Side-chain swaps in a minibinder against a bacterial dehydratase

The target was 3-hydroxyacyl-ACP dehydratase from Bacteroidota.

Target sequence: MTLINDLFEIMENSGNESSLTATIKLHPGHIIYKGHFPGHPVTPGVIQVQIVQELLENQLKRKLNLIEMPDCKFLKVLNPAEVKQLTVSIEYAGKDDLLNVKAIGKNDSGIFFKLSAVYHK

Starting binder sequence: MSLEEILRREAEEIAEFVTREDVIRVIEKLKERDPDFRILARQLERVFRDLVEGKVGPDEFLKDISQLFPPDQIREIFEELLKVARRKREESQ

Here is the predicted structure of the unmutated complex.
């Protein structure tokens, strides 16, 4: 399932060999929100994890396989009707076949998620 | 009956018959099927633990699990735990 240009679109991004910052726009009319929940849409945590992976794959131009997530916190409900744009900041470092990642999704009102992940390249 | 009311009643049934040990076993089984359950296994365990130990009621529990998974995955999780709950209910009669 691909979320870029479906659930969300990238408004701005920048990065280098160890970091990526993206401002994304969520689409509150996306079908995942119809059943989750009418009148108060909620972005599931697994979708927030997928957003991070897809942004990283877009930056690195390769597929990644998530193998471990040592830490993951969902601190505020990510409601696309209230949160029009989200800033996702990703720091990553590779060694051999592994990529170690830390990501934060936030806006001016606070932090929506924080996670640490390990991907296989 | 609405989907939310169905899930609330099922959460009540799970809370009545499913133990913390049952939750752990079911989550281990779910992790083998789908990477999403493996990735958020710790959070999934906490949400069900709080329900079965009576720390939260069904409405707060449904809010918590809905922040983690979409409806089709919630249905998968509930199906496995309801099997346990209904077997234990039958054994108690």
């Amino acid at each position: 399932m691909t979320l870029i240009n479906d659930l969300f679109e990238i408004m701005e991004n920048s990065g280098n060999e160890s970091s990526l910052t993206a401002t994304i726009k969520l689409h509150p009319g996306h079908i995942i929100y119809k059943g989750h929940f009418p009148g108060h849409p909620v972005t599931p945590g697994v979708i927030q994890v997928q957003i991070v992976q897809e942004l990283l794959e877009n930056q690195l131009k390769r597929k990644l396989n998530l193998i471990e997530m040592p830490d993951c916190k969902f601190l505020k409900v990510l409601n696309p009707a209230e949160v029009k744009q989200l800033t996702v900041s990703i720091e990553y470092a590779g060694k051999d076949d592994l990529l170690n990642v830390k990501a934060i999704g936030k806006n001016d009102s606070g932090i929506f998620f924080k996670l640490s992940a390990v991907y296989h390249k | 009956m609405s989907l939310e009311e169905i899930l609330r009643r099922e959460a009540e049934e799970i809370a009545e018959f499913v133990t913390r040990e049952d939750v752990i076993r079911v989550i281990e089984k779910l992790k083998e099927r789908d990477p999403d359950f493996r990735i958020l296994a710790r959070q999934l365990e906490r949400v069900f633990r709080d329900l079965v130990e009576g720390k939260v009621g069904p409405d707060e529990f449904l809010k918590d699990i809905s922040q983690l998974f979409p409806p089709d995955q919630i249905r998968e999780i509930f199906e496995e735990l309801l099997k346990v709950a209904r077997r234990k209910r039958e054994e108690s009669q």

Every structure and outcome described here came from prediction, and no affinity was measured.

1. L40V shortened a leucine in binder helix 3 that had rested against target V46 and F74. The variant was predicted to be a far worse binder than the parent sequence (the best design so far, here the starting one). No reliable bound arrangement emerged. Valine is also nonpolar, but it branches close to the backbone and probably could not reach as far into this hydrophobic patch.

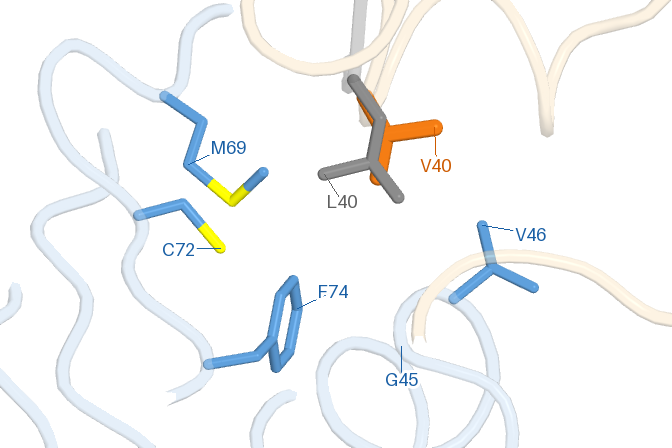
L40V is shown near target V46, M69, C72 and F74, with the old side chain gray, the new one orange and target residues blue, as in all close-ups. Only one of the repeated predictions is pictured each time, with dashes for its possible hydrogen bonds; the text goes by what most predictions agree on, which may be fewer bonds.

2. E4F and F69M were made together. E4, in binder helix 1, had leaned on target F37, while the binder's loop residue F69 had covered target V46 and hydrogen-bonded through its backbone to target H36. Benchmarked against the parent sequence, the variant ranked lower for predicted binding. F4 only grazed target F37, and M69 brushed target H36, P44, G45 and V46 without keeping the hydrogen bond. Flexible methionine may have seated the loop less firmly, although the two swaps could not be judged separately.

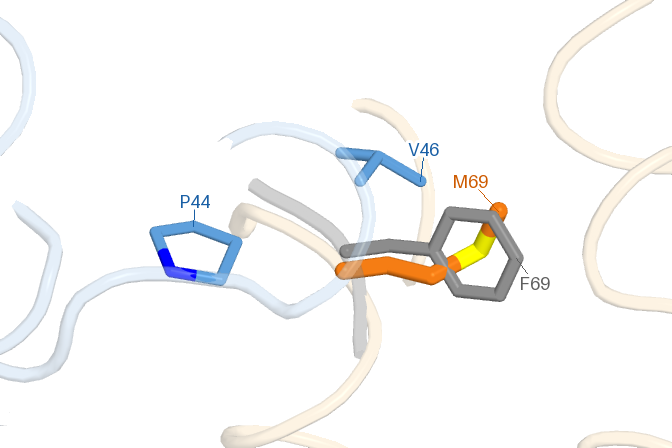
F69M is shown with target P44 and V46.

3. L68Y altered a residue in binder helix 4 that had formed backbone-to-backbone hydrogen bonds with target G45 and V46 and lain against target F74. In the model, this swap disfavored binding. Tyrosine kept those interactions, but binder L40 lost touch with target F74. The larger ring may have crowded a patch that two leucines had shared comfortably.

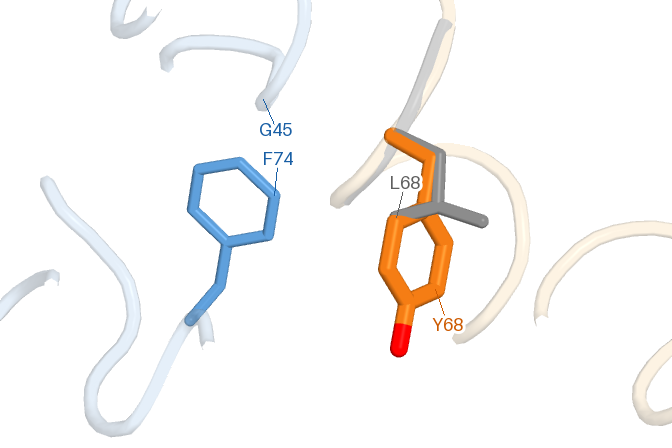
L68Y is shown with target G45 and F74.

4. I39F was combined with F69E. I39, in binder helix 3, had nestled against target L66 and M69, and binder F69 had engaged target H36 and V46. Predicted binding went down sharply, and the complex could not be modelled with confidence. A bulky ring at 39 or a charge beside the nonpolar target V46 could each have been responsible.

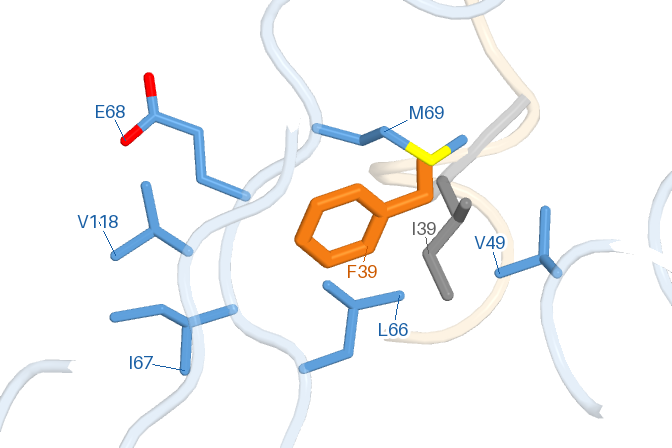
I39F, overlaid on the parent's pose, is shown with target V49, L66, I67, E68 and M69.

5. P71G removed a proline in binder helix 5 that had sat against target H36. The variant was predicted to be about as good a binder as the parent sequence, which was retained. Glycine made only glancing contact with the histidine, suggesting that neither the proline's packing nor its rigidity contributed much.

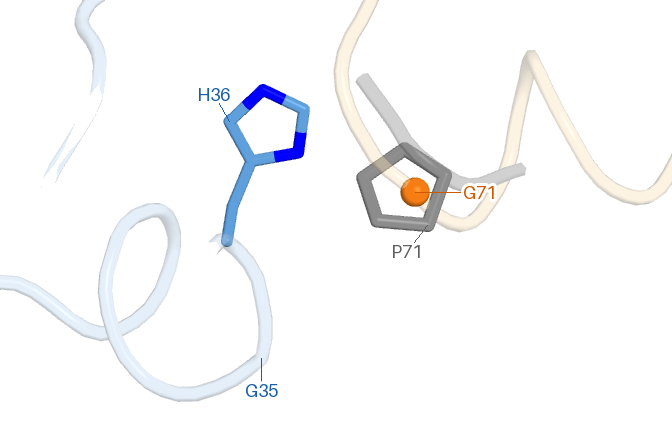
P71G is shown with target G35 and H36.

6. F69K changed only the binder's loop phenylalanine, which had covered target V46 and made a backbone hydrogen bond to target H36. The variant ranked far below the parent sequence for predicted binding and had no dependable placement on the target. Burying a charge against valine is costly. Together with the methionine and glutamate variants, this suggested that the position suited a large, rigid, nonpolar side chain.

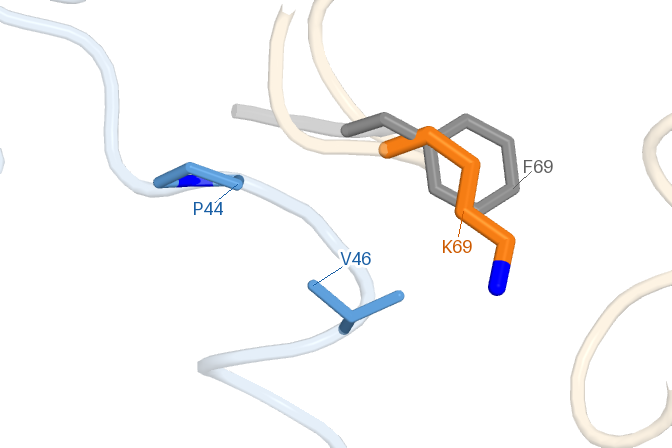
F69K is shown with target P44 and V46.

7. R42F replaced an arginine in binder helix 3 that had hydrogen-bonded to the backbone of target P70. The swap was computed to disfavor binding. Phenylalanine found no lasting contact with the target. Its ring cannot donate a hydrogen bond to a backbone carbonyl, so it apparently gave up a polar interaction and gained no packing in return.

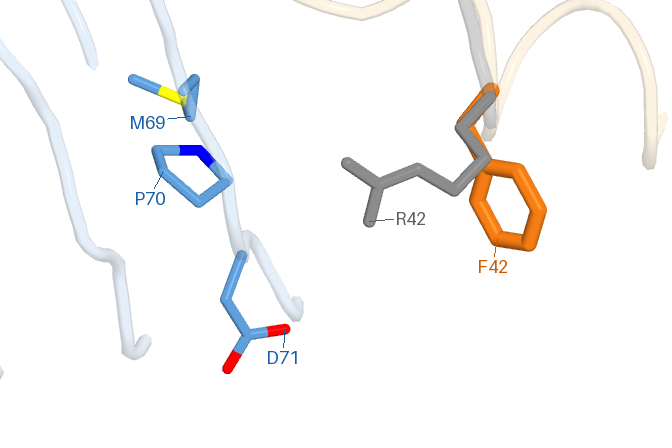
R42F is shown with target M69, P70 and D71.

8. Q73Y enlarged a residue in binder helix 5 that had only skimmed target V46. Modelled binding fell steeply, and no convincing complex formed. So light an original contact did not explain the loss. Tyrosine may have been too bulky for the space, or may have disturbed the neighboring binder loop.

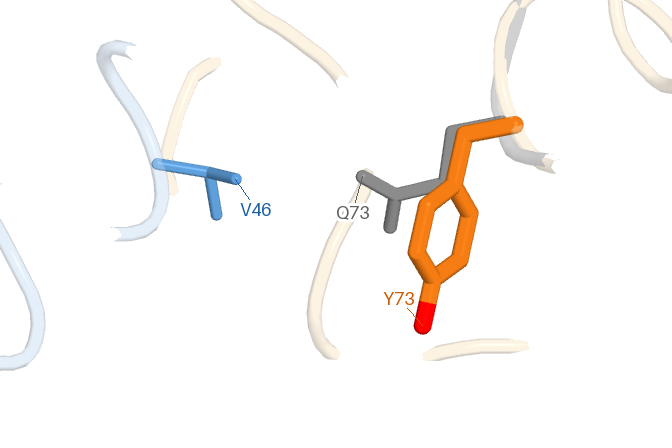
Q73Y is shown with target V46.

9. R38L and P71K were introduced together. R38, in binder helix 3, had hydrogen-bonded to the backbone of target L66 and I67, and binder P71 had rested on target H36. The variant was a worse predicted binder than the parent sequence. L38 made no consistent contact, and K71 lay against target G35. Binder I39 and L40 picked up target V49 and G45, respectively, while binder D36 lost target V46. Since position 71 had tolerated glycine, losing the arginine was a plausible cause, but lysine might also have contributed.

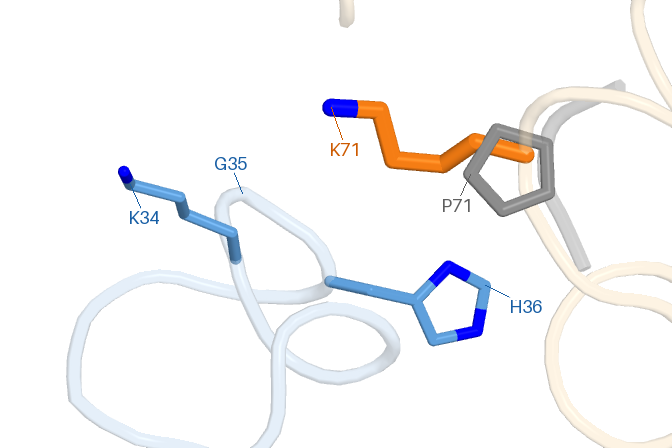
P71K is shown with target K34, G35 and H36.

10. Q43M replaced a glutamine in binder helix 3 that had hydrogen-bonded to the backbone of target C72. Against the parent sequence, the variant ranked far lower for computed binding, and its position on the target was uncertain. Methionine is similar in size but lacks the amide, so it probably left a polar group on the target's strand without a partner.

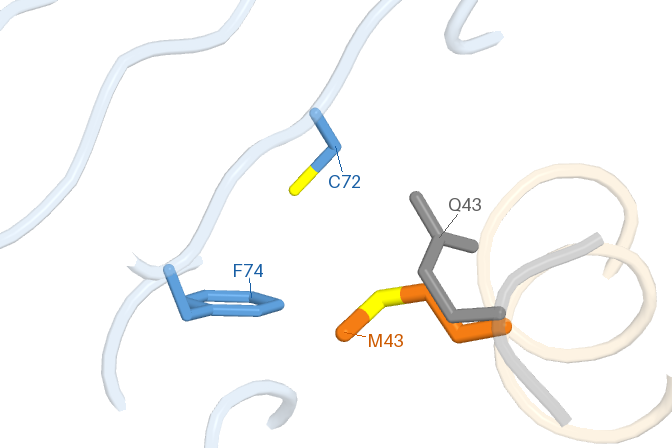
Q43M, overlaid on the parent's pose, is shown with target C72 and F74.

11. L40K put lysine in place of the binder leucine that had contacted target V46 and F74. The swap strongly disfavored predicted binding and yielded no trustworthy complex. Lysine had the length that valine lacked, but carried a charge into nonpolar surroundings. The two results implied that this position needed both reach and hydrophobicity.

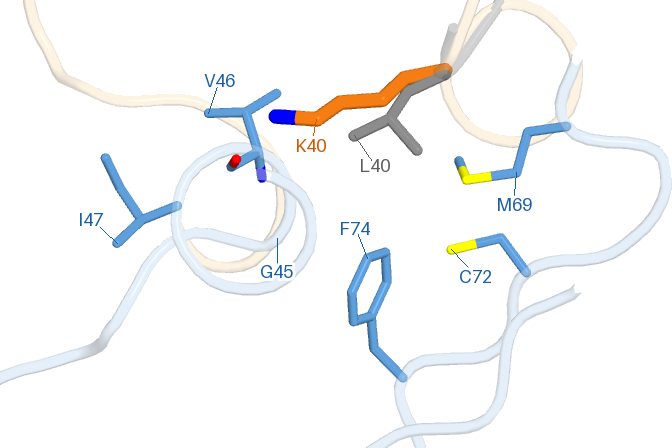
L40K, overlaid on the parent's pose, is shown with target G45, V46, M69, C72 and F74.

12. E4S trimmed the glutamate in binder helix 1 that had leaned on target F37. Predicted binding stayed roughly where it was, and the swap was not kept. Serine had no persistent target contact, while binder L40 gained one with target G45. The glutamate's contact therefore seemed dispensable.

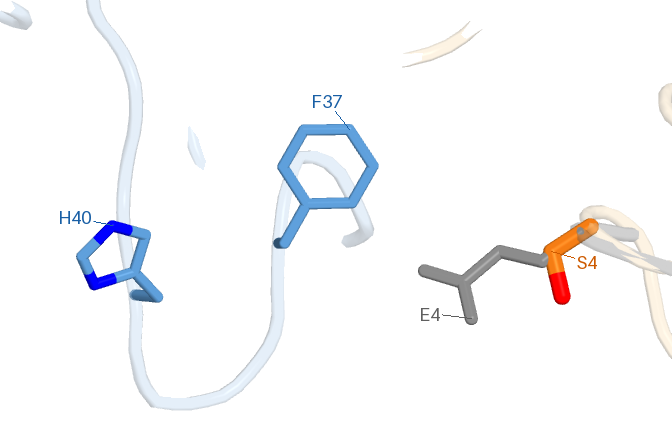
E4S is shown with target F37 and H40.

13. R38Q was paired with I74E. Binder R38 had hydrogen-bonded to the backbone of target L66 and I67, and I74, in binder helix 5, had lightly touched target H36. The variant was modelled as a worse binder than the parent sequence. Neither new residue held a target contact, binder I39 lost target M69, and binder L40 gained target G45. Glutamine may have been too short to stand in for arginine, though the new charge at 74 could also have hurt.

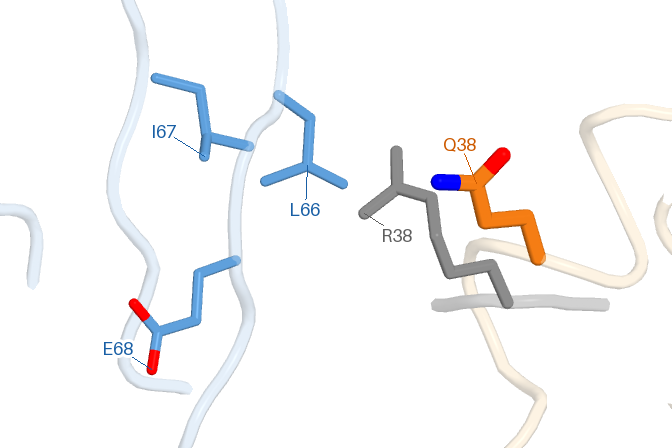
R38Q is shown with target L66, I67 and E68.

14. P70L changed a proline in the binder loop that had lain against target P44. The variant ranked far higher than the parent sequence for predicted binding and became the new parent. Leucine kept the contact with target P44 and extended to V46 and I47 in the adjoining target helix. Its longer side chain probably buried hydrophobic surface that the compact proline ring could not reach.

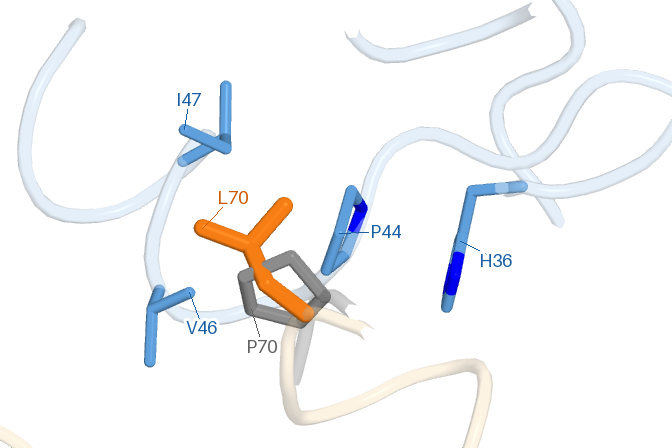
P70L is shown with target H36, P44, V46 and I47.

15. Q43V and Q67H were added to the parent carrying P70L. Binder Q43 had hydrogen-bonded to the backbone of target C72. Q67, in binder helix 4, had formed a backbone-to-backbone hydrogen bond with target G45 and touched target V77. The pair heavily disfavored binding in the prediction, leaving no credible docked structure. Valine, like methionine earlier, could not supply the side-chain hydrogen bond at 43. That may have been enough, so the effect of histidine remained unknown.

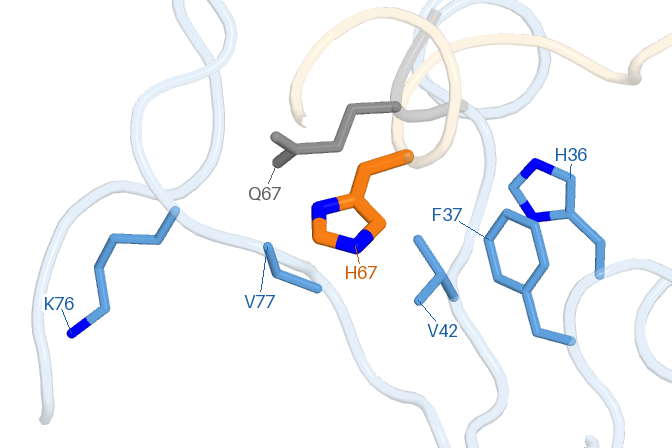
Q67H is shown with target H36, F37, V42, K76 and V77.

16. E45T altered a residue in binder helix 3 that had made no regular contact with the target. Computed binding stayed about level, and the parent sequence was unchanged. Threonine did not engage the target either. Binder R38 lost its hydrogen bond to target L66, which suggested that this particular bond was expendable.

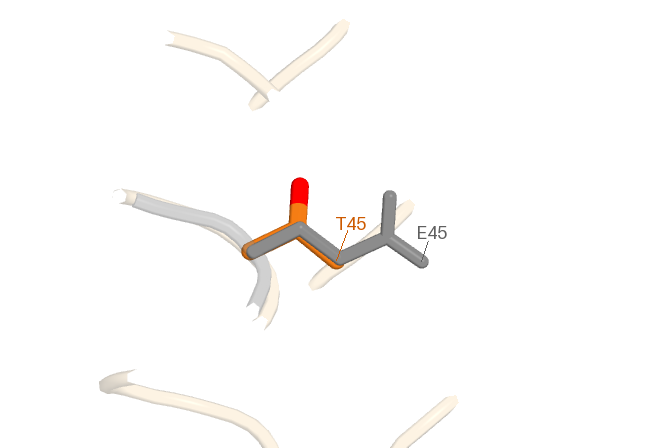
E45T is shown with no target residue close enough to be drawn.

17. I39Q replaced the binder isoleucine that, in the current parent, lay against target L66, E68 and M69. The variant was predicted to be a far worse binder than the parent sequence. Glutamine kept only target L66. Binder L40 gained target M69, but binder R38 lost its hydrogen bonds to both target L66 and I67. A polar amide probably suited this largely nonpolar patch poorly and unsettled the neighboring arginine.

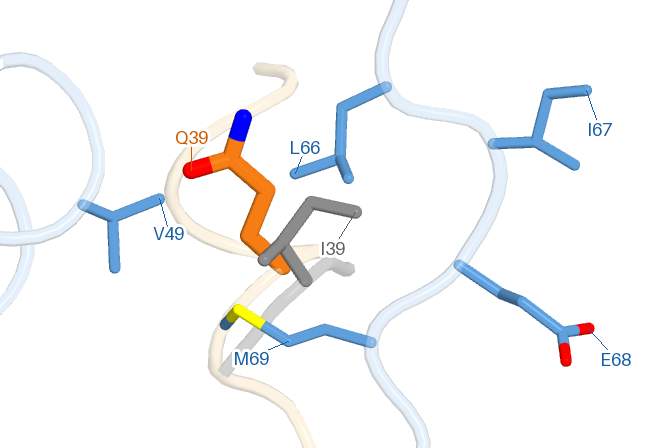
I39Q is shown with target V49, L66, I67, E68 and M69.

18. P35L and S66G were made together. P35, in binder helix 3, had had no stable target contact. S66, in binder helix 4, had touched target F37 and hydrogen-bonded through its backbone to target H36. The variant ranked higher than the parent sequence for predicted binding, and both swaps were kept. L35 now lay against target L66, while G66 retained the hydrogen bond but left target F37. Binder R38 lost its bond to target L66 and kept that to I67. The added hydrophobic contact was a plausible source of the gain, but neither swap was tested alone.

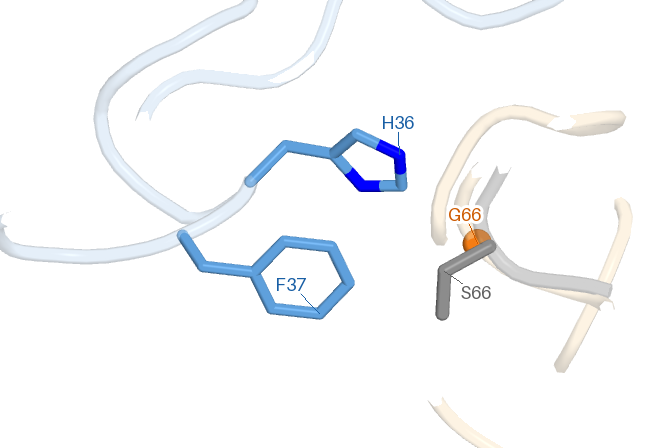
S66G is shown with target H36 and F37.

The best design overall carried P35L, S66G and P70L. Its predicted binding was far better than that of the starting sequence, and its interface was modelled with confidence.

Final binder sequence: MSLEEILRREAEEIAEFVTREDVIRVIEKLKERDLDFRILARQLERVFRDLVEGKVGPDEFLKDIGQLFLPDQIREIFEELLKVARRKREESQ

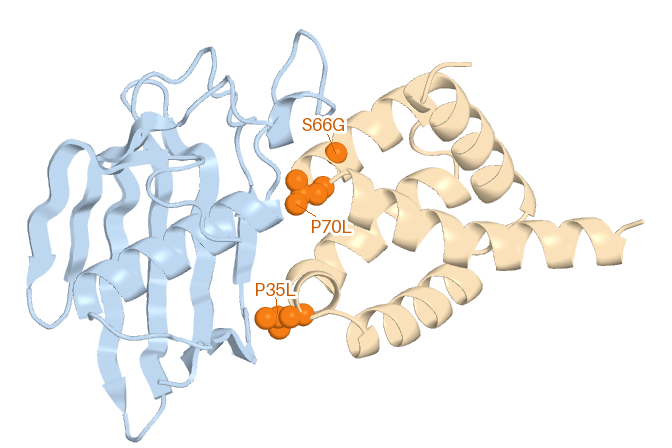
The whole final complex is shown with the target pale blue, the binder pale orange and the side chains that differ from the start as orange spheres.

Against this target, the predictions favored well-fitted hydrophobic side chains around target V46. Leucines at binder positions 40 and 68 shared target F74, and phenylalanine at 69 covered target V46. Leucine at 70, the clearest single gain, spanned target P44, V46 and I47. Isoleucine at binder 39 suited the patch formed by target L66 and M69, with possible help from leucine at 35.

The predictions also favored polar partners for the target's backbone: glutamine at binder 43 for target C72, arginine at 42 for target P70 and, less certainly, arginine at 38 for target I67. The main chain of binder residues 66 to 69 added hydrogen bonds to target H36, G45 and V46. Binder positions 4, 45 and 71 each tolerated a smaller residue.

The changes to avoid, according to the models, were charge at binder 40 or 69, a polar amide at 39, a shorter side chain at 40, tyrosine at 68 or 73, and nonpolar replacements for the hydrogen-bonding side chains at 42 and 43.